Side-chain changes in a minibinder against an ECF-type sigma factor

The starting design was a 63-residue minibinder that laid two helices against a mostly helical face of its target, an RNA polymerase ECF-type sigma factor from Bacillales.

Target sequence: MKEENVKPWLFRMRQGEEEAFQEVYRATRTYAYNLIYFLAPHKQDVDDMMSEVYVELIRSIDRYDVEQPFIPWFNGLIVRQVRNWNRSIWRRFRLLERVKEKGYEAPVAGMEDKLGAISDELEVIPAVEKLSFKLKEIVVLRYYQNCSLEEIAAILQIPLGTVKSRHHLAMKKLREHFEHRINPEEASFHVH

Starting binder sequence: GIYEVILQIARVANNPKSRRVMKKLVEFFFFGGPSSDSKEYKELMKEGEEYVERTRRENRRRR

Computed backbone of the complex, before any changes:
Amino acid sequence: MKEENVKPWLFRMRQGEEEAFQEVYRATRTYAYNLIYFLAPHKQDVDDMMSEVYVELIRSIDRYDVEQPFIPWFNGLIVRQVRNWNRSIWRRFRLLERVKEKGYEAPVAGMEDKLGAISDELEVIPAVEKLSFKLKEIVVLRYYQNCSLEEIAAILQIPLGTVKSRHHLAMKKLREHFEHRINPEEASFHVH
Amino acid sequence: GIYEVILQIARVANNPKSRRVMKKLVEFFFFGGPSSDSKEYKELMKEGEEYVERTRRENRRRR
Repeated sequence: MKEENVKPWLFRMRQGEEEAFQEVYRATRTYAYNLIYFLAPHKQDVDDMMSEVYVELIRSIDRYDVEQPFIPWFNGLIVRQVRNWNRSIWRRFRLLERVKEKGYEAPVAGMEDKLGAISDELEVIPAVEKLSFKLKEIVVLRYYQNCSLEEIAAILQIPLGTVKSRHHLAMKKLREHFEHRINPEEASFHVH
Repeated sequence: GIYEVILQIARVANNPKSRRVMKKLVEFFFFGGPSSDSKEYKELMKEGEEYVERTRRENRRRR
């Protein structure tokens, strides 16, 4: 996803034009899915989180400053929605609705096909999943979304020093994970 | 259409019920639900429109 692919539609989207929202969805859907997928603790929730992101996009677009880059703003929106989902209240609410609708609807297949492109990083994904959410969001934005540490600080609205320290701790935990995979005799992270 | 109902809900309320109603409409709007002739679409549109009407009436009363 690039700013130029979204930029033509942003002013019209703020005006409430239906076509503009559709075009922004088309330009952003894969990007949003991938970011949500890496952040979500339970991959069966990704489609519901996608819905929440676009609900919030519609509700929040009048607060978006069209003179500012859209992608950092949209990244912040996505992370906030996934963070809200990770809190037990939001997750429990969505689980109850998903169980009800799952009884009448086939499994969501189209989004699962895109997991193939993500699976090329299978050895890294399990290690990232073990990180606390505060560390995970740094790693995902840095290495999957290719954000600088400065951009991450702006997206998350936290001090750059905090980003740097969390990035350092996340890298330390990832390194320890891979060292245990090579030498599994006394794993300190898991007891399974 | 469905988009107009989504915008109307967004303007009248921001609570868990409104988000649930919007979620269903957003899924049809963006993700390609059944055609506008389907019973499911018509029922969902009716639910959304009734929610807006009821909520606007409540907002006008001002408690």

The binder's first helix touched the target's G16 to F21 stretch and I58, and the following loop met target R59. Its second helix ran from the target's acidic E52 and E56, past V55 and S51, to a patch around F21, Y25 and Y54. All structures and binding outcomes here were computed, not measured. Each trial was compared with the best design so far, the incumbent.

Trial 1 made the change F30M in the second helix, where the phenylalanine had rested against target F21, Q22, Y25 and Y54. The predicted effect was much stronger binding, and the variant became the incumbent. The methionine kept target Y25 and Y54, gave up F21 and Q22, and reached M50 and S51. A flexible, unbranched side chain probably fitted this patch better than a rigid ring.

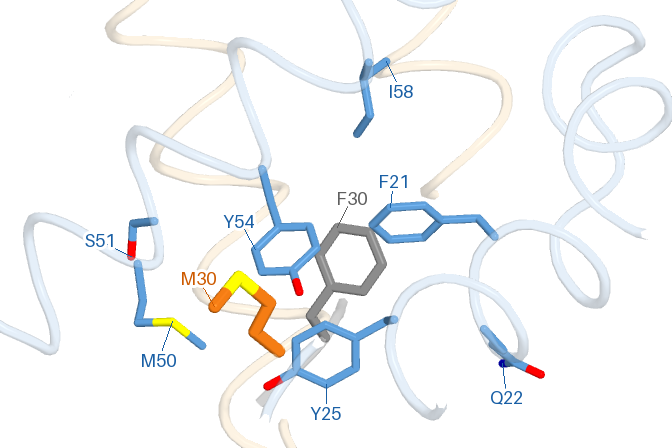
F30M with target F21, Y25, M50, S51 and Y54, showing the old side chain in gray, the new one in orange and target residues in blue. Throughout, dashed lines are the polar contacts of just the one model drawn; the text goes by what most predictions agree on, which may be fewer bonds.

Trial 2 combined R19Y and F29V in the second helix. The arginine had formed salt bridges with target E52 and E56, close to the like-charged R59, and the phenylalanine had touched target E18, F21 and Q22. The computed outcome was a steep decline, so the incumbent stayed. The binder shifted, with the tyrosine touching only target V55 and the valine only F21. Lost charge pairing, reduced nonpolar coverage or both could have been responsible.

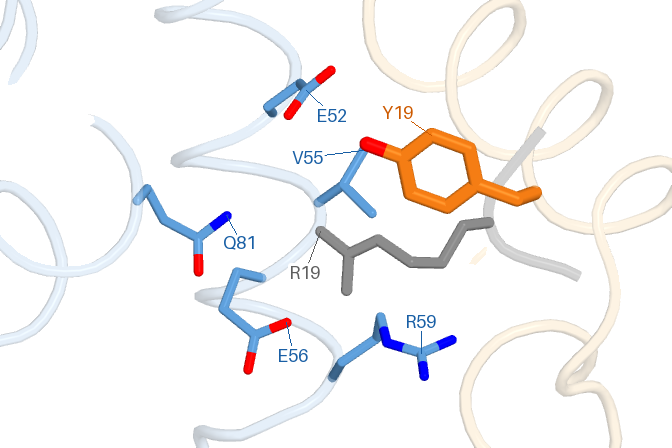
R19Y with target E52, V55, E56 and R59.

Trial 3 paired Q8E with M30F. The glutamine, in the first helix, had no lasting target contact, while the methionine lay against target Y25, M50, S51 and Y54. The pair was predicted to bind far worse and was dropped. The glutamate also stayed clear of the target, and the restored ring traded target M50 and S51 for F21. Given trial 1, the ring was the likelier cause, although Q8E was never tested alone.

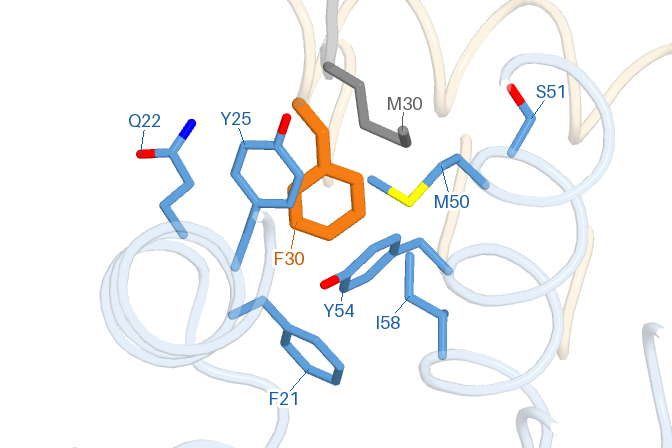
M30F with target F21, Y25, M50, S51 and Y54.

Trial 4 introduced I2L and E27Y. Near the start of the first helix, the isoleucine's backbone had hydrogen-bonded to target E18. The glutamate, in the second helix, had hydrogen-bonded to target S51 near the like-charged D48. The modelled variant seemed about equal as a binder and was not kept. The leucine preserved the backbone bond, and the tyrosine only grazed target S51. Relief from charge repulsion may have offset the lost hydrogen bond, or neither mattered much.

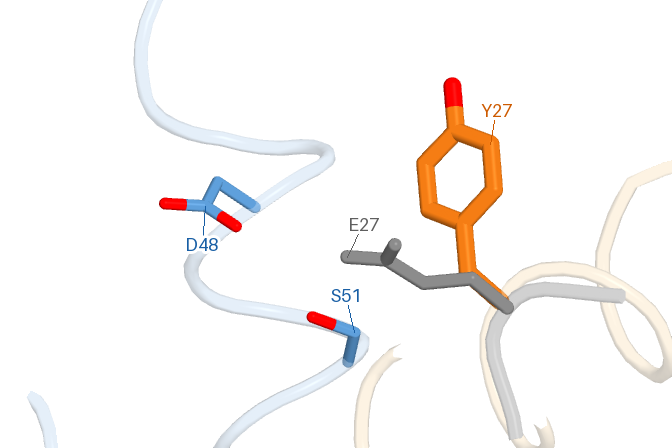
E27Y with target D48 and S51.

Trial 5 tested R19M alone, replacing the arginine that bridged to target E52 and E56. The modelled complex was greatly destabilized, and the change was discarded. The methionine lay against target R59 but could form neither salt bridge. Together with the tyrosine in trial 2, this suggested that pairing with the acidic residues was worth more than avoiding repulsion from R59.

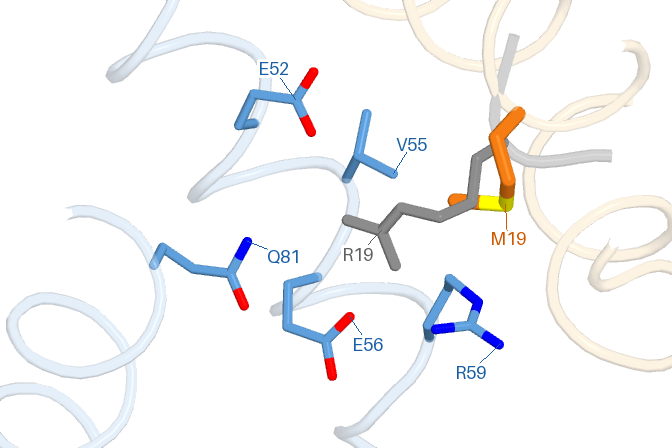
R19M with target E52, E56 and R59.

Trial 6 made the change I6M in the first helix, where the isoleucine had touched target I58. Its predicted effect on binding was favorable, and it joined the incumbent. The methionine touched the same residue, while binder A10, M22 and V26 gained contacts with target I58, R59 and S51, respectively. Binder E27 lost its hold on target S51, and binder F29 left target E18. The more flexible side chain may have let the helices settle more snugly overall.

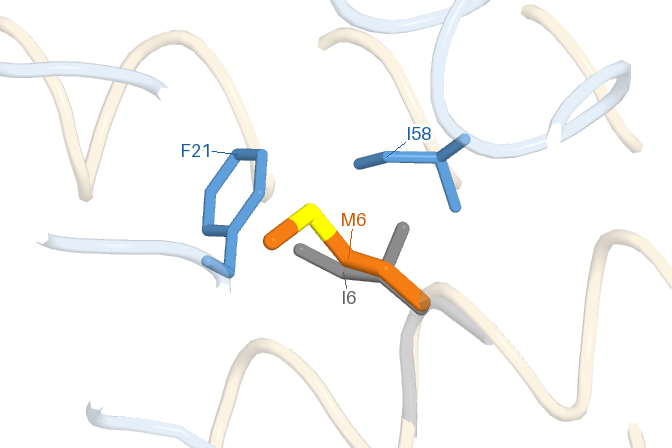
I6M with target F21 and I58.

Trial 7 examined Y3L in the first helix. The tyrosine had nestled among target M13, G16, E17, E18, F21 and I58, hydrogen-bonding to the backbone of M13 and, through its own backbone, to E18. The predicted result was much weaker binding, so the tyrosine stayed. Leucine touched the same neighbors but made neither hydrogen bond. Nonpolar contact alone apparently could not replace a ring whose hydroxyl reached the target's backbone.

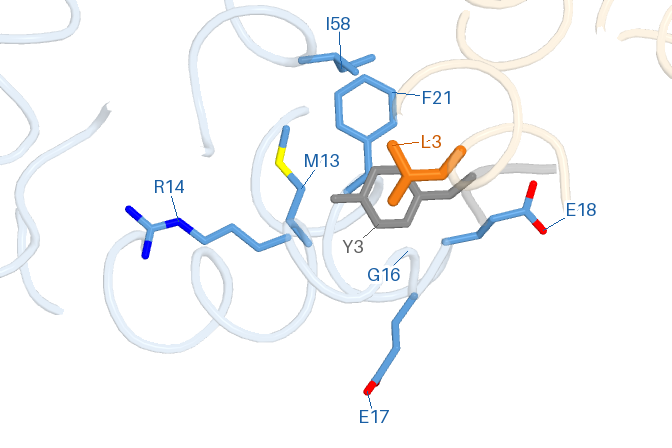
Y3L with target M13, G16, E17, E18, F21 and I58.

Trial 8 combined N14Y in the loop with V26N in the second helix. The asparagine had hydrogen-bonded to target R59, and the valine had rested on target S51 and V55. Predicted binding declined sharply, and neither change was kept. The variant could not be placed reliably on the target, leaving its contacts unknown. A polar amide against target V55 was a plausible problem, but so was a bulky ring in the loop.

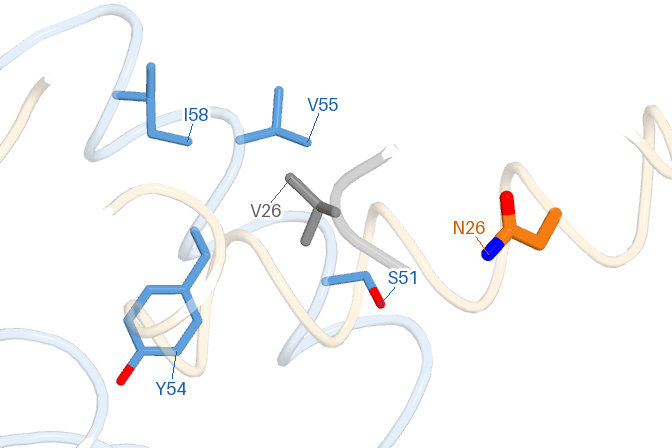
V26N with target S51, Y54, V55 and I58, with the variant laid onto the earlier design's pose.

Trial 9 tried I2N, at the position whose backbone bonded to target E18. The binder was predicted to bind far worse, and the incumbent stood. The asparagine lost that bond and only brushed E18. A backbone bond needs no particular side chain, so the contacts explained this only partly. Since leucine had been tolerated, a nonpolar residue perhaps helped hold the start of the helix in position.

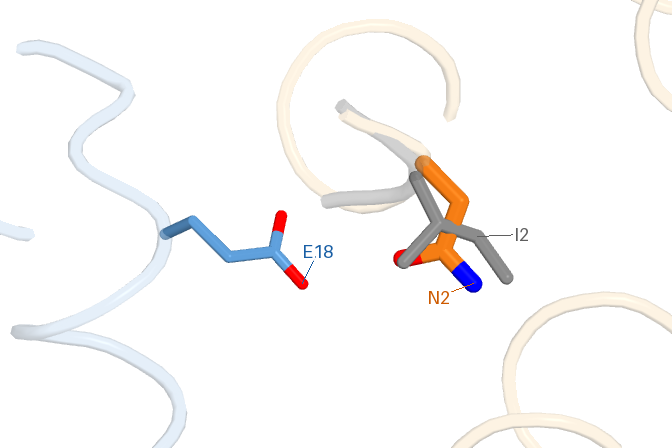
I2N with target E18.

Trial 10 brought together E4M in the first helix and M22L in the second. The glutamate had only skimmed target G16 and E18, and the methionine had touched target V55, I58 and R59. The modelled variant appeared to be a stronger binder, and both changes were carried forward. Binder M4 lay against target G16 and made a backbone hydrogen bond to E18, while the leucine retained target V55 and R59. Binder R19 also gained contact with target V55 and a hydrogen bond to Q81. Removing a negative charge near target E18 may have helped, as may a closer fit around V55, but neither change was isolated.

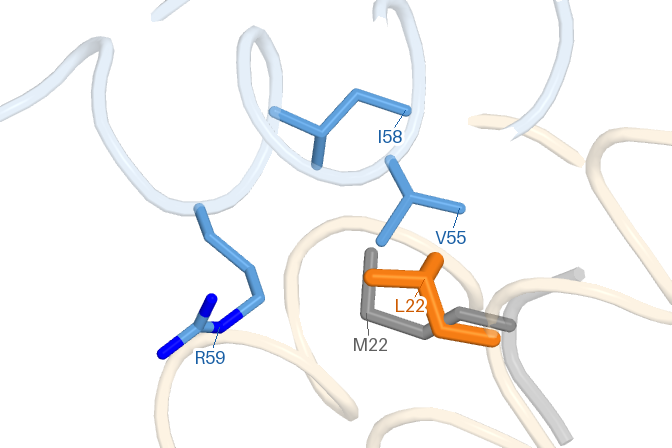
M22L with target V55, I58 and R59.

Trial 11 paired Y3M with F31S. The tyrosine still made its hydrogen bonds to target M13 and E18, and the phenylalanine, in the second helix, now leaned on target D47. The modelled complex was destabilized, and the pair was set aside. The methionine kept the tyrosine's neighbors without its hydrogen bonds, and the serine made no persistent contact. This echoed Y3L, though losing the phenylalanine could also have contributed.

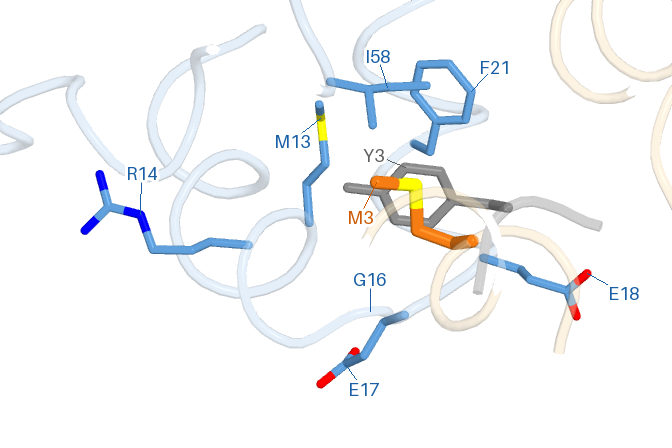
Y3M with target M13, G16, E17, E18, F21 and I58.

Trial 12 tested M30Y, where the methionine sat against target Y25, M50 and S51. The computed effect on binding was strongly unfavorable, so the methionine remained. The tyrosine touched only target F21. Like phenylalanine, it failed to reach target M50 and S51, supporting the inference that a ring suited this spot poorly.

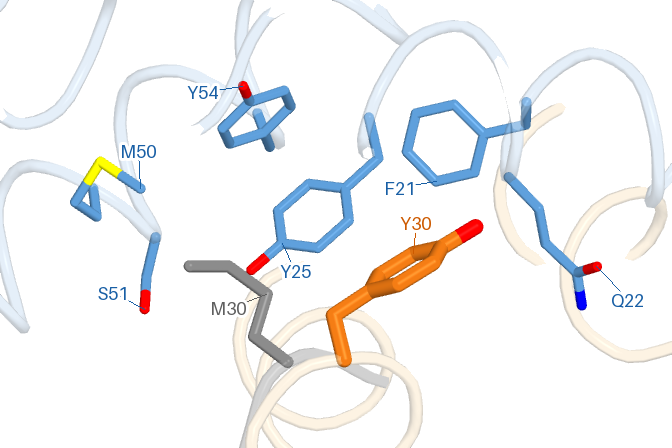
M30Y with target F21, Y25, M50 and S51.

Trial 13 made the change K23R in the second helix. The lysine had touched target V55 and formed a salt bridge with E52. Binding was expected to be neither stronger nor weaker, and the lysine was retained. Arginine kept those contacts, reached target S51 and added a salt bridge to D48. Elsewhere, binder R19 lost target Q81 and binder V26 lost target S51, which may have cancelled any gain.

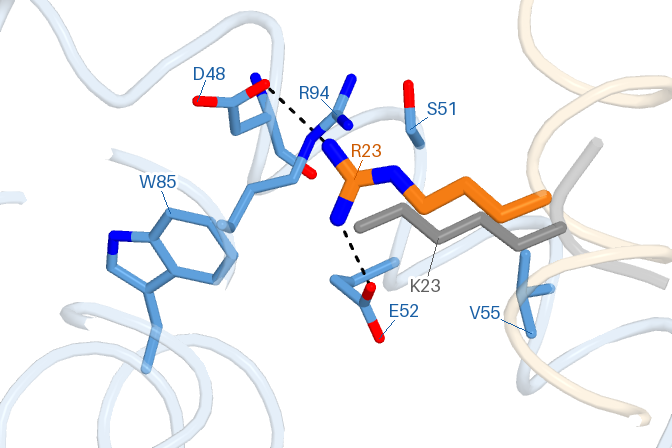
K23R with target D48, S51, E52 and V55.

Trial 14 introduced N14D, replacing the loop asparagine that hydrogen-bonded to target R59. Predicted binding was essentially unchanged, and the incumbent stayed. The aspartate formed a salt bridge with R59, while binder R19 again lost target Q81. Charged groups give up favorable contact with water when they pair, which may explain why the bridge did no better than the hydrogen bond.

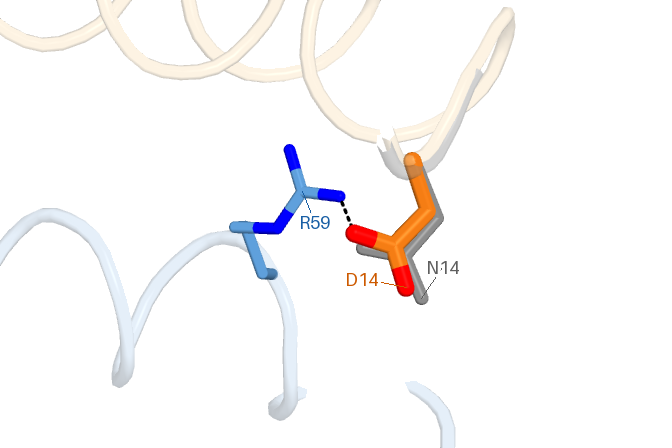
N14D with target R59.

Trial 15 examined F29Y, where the phenylalanine lay against target F21, Q22 and Y25. The variant was predicted to bind about the same and was not adopted. Tyrosine kept the same contacts, and its hydroxyl apparently found no useful partner.

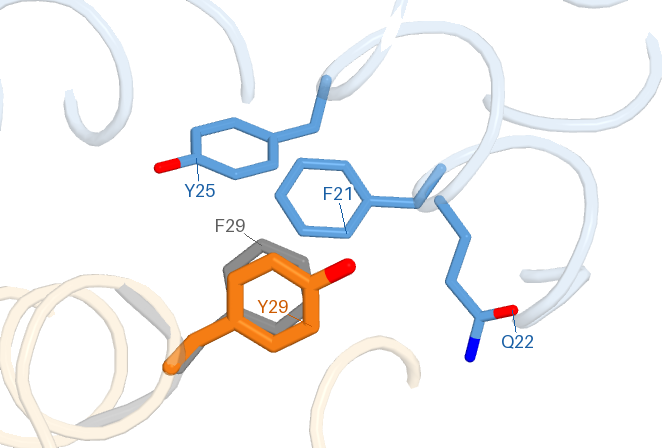
F29Y with target F21, Q22 and Y25.

The best design overall came from trial 10 and carried E4M, I6M, M22L and F30M. It was predicted to bind far better than the start, with a confidently modelled interface.

Final binder sequence: GIYMVMLQIARVANNPKSRRVLKKLVEFFMFGGPSSDSKEYKELMKEGEEYVERTRRENRRRR

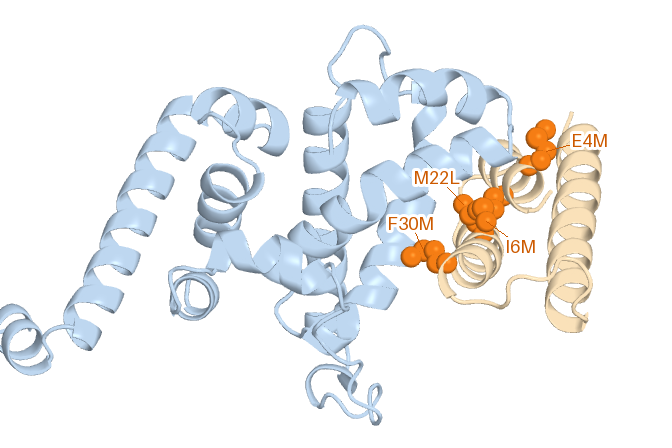
The whole final complex, with the target in pale blue, the binder in pale orange and side chains that differ from the start as orange spheres.

For this target, the predictions favored three main anchors on the binder: tyrosine at position 3, hydrogen-bonded to the backbone of target M13; a positive arginine at 19, paired with target E52 and E56; and flexible methionine at 30, against target Y25, M50 and S51. Around them, they favored a nonpolar residue at binder position 2, methionine at 6 against target I58, and methionine at 4 together with leucine at 22. Either lysine or arginine served at 23, asparagine or aspartate at 14, and phenylalanine or tyrosine at 29, so added salt bridges brought no evident benefit.

The predictions argued against rings at binder position 30, uncharged replacements at 19, aliphatic replacements at 3 and asparagine at 2. Keeping valine at 26 and aromatic residues at 29 and 31 was the cautious choice, though the evidence against replacing them came only from paired changes.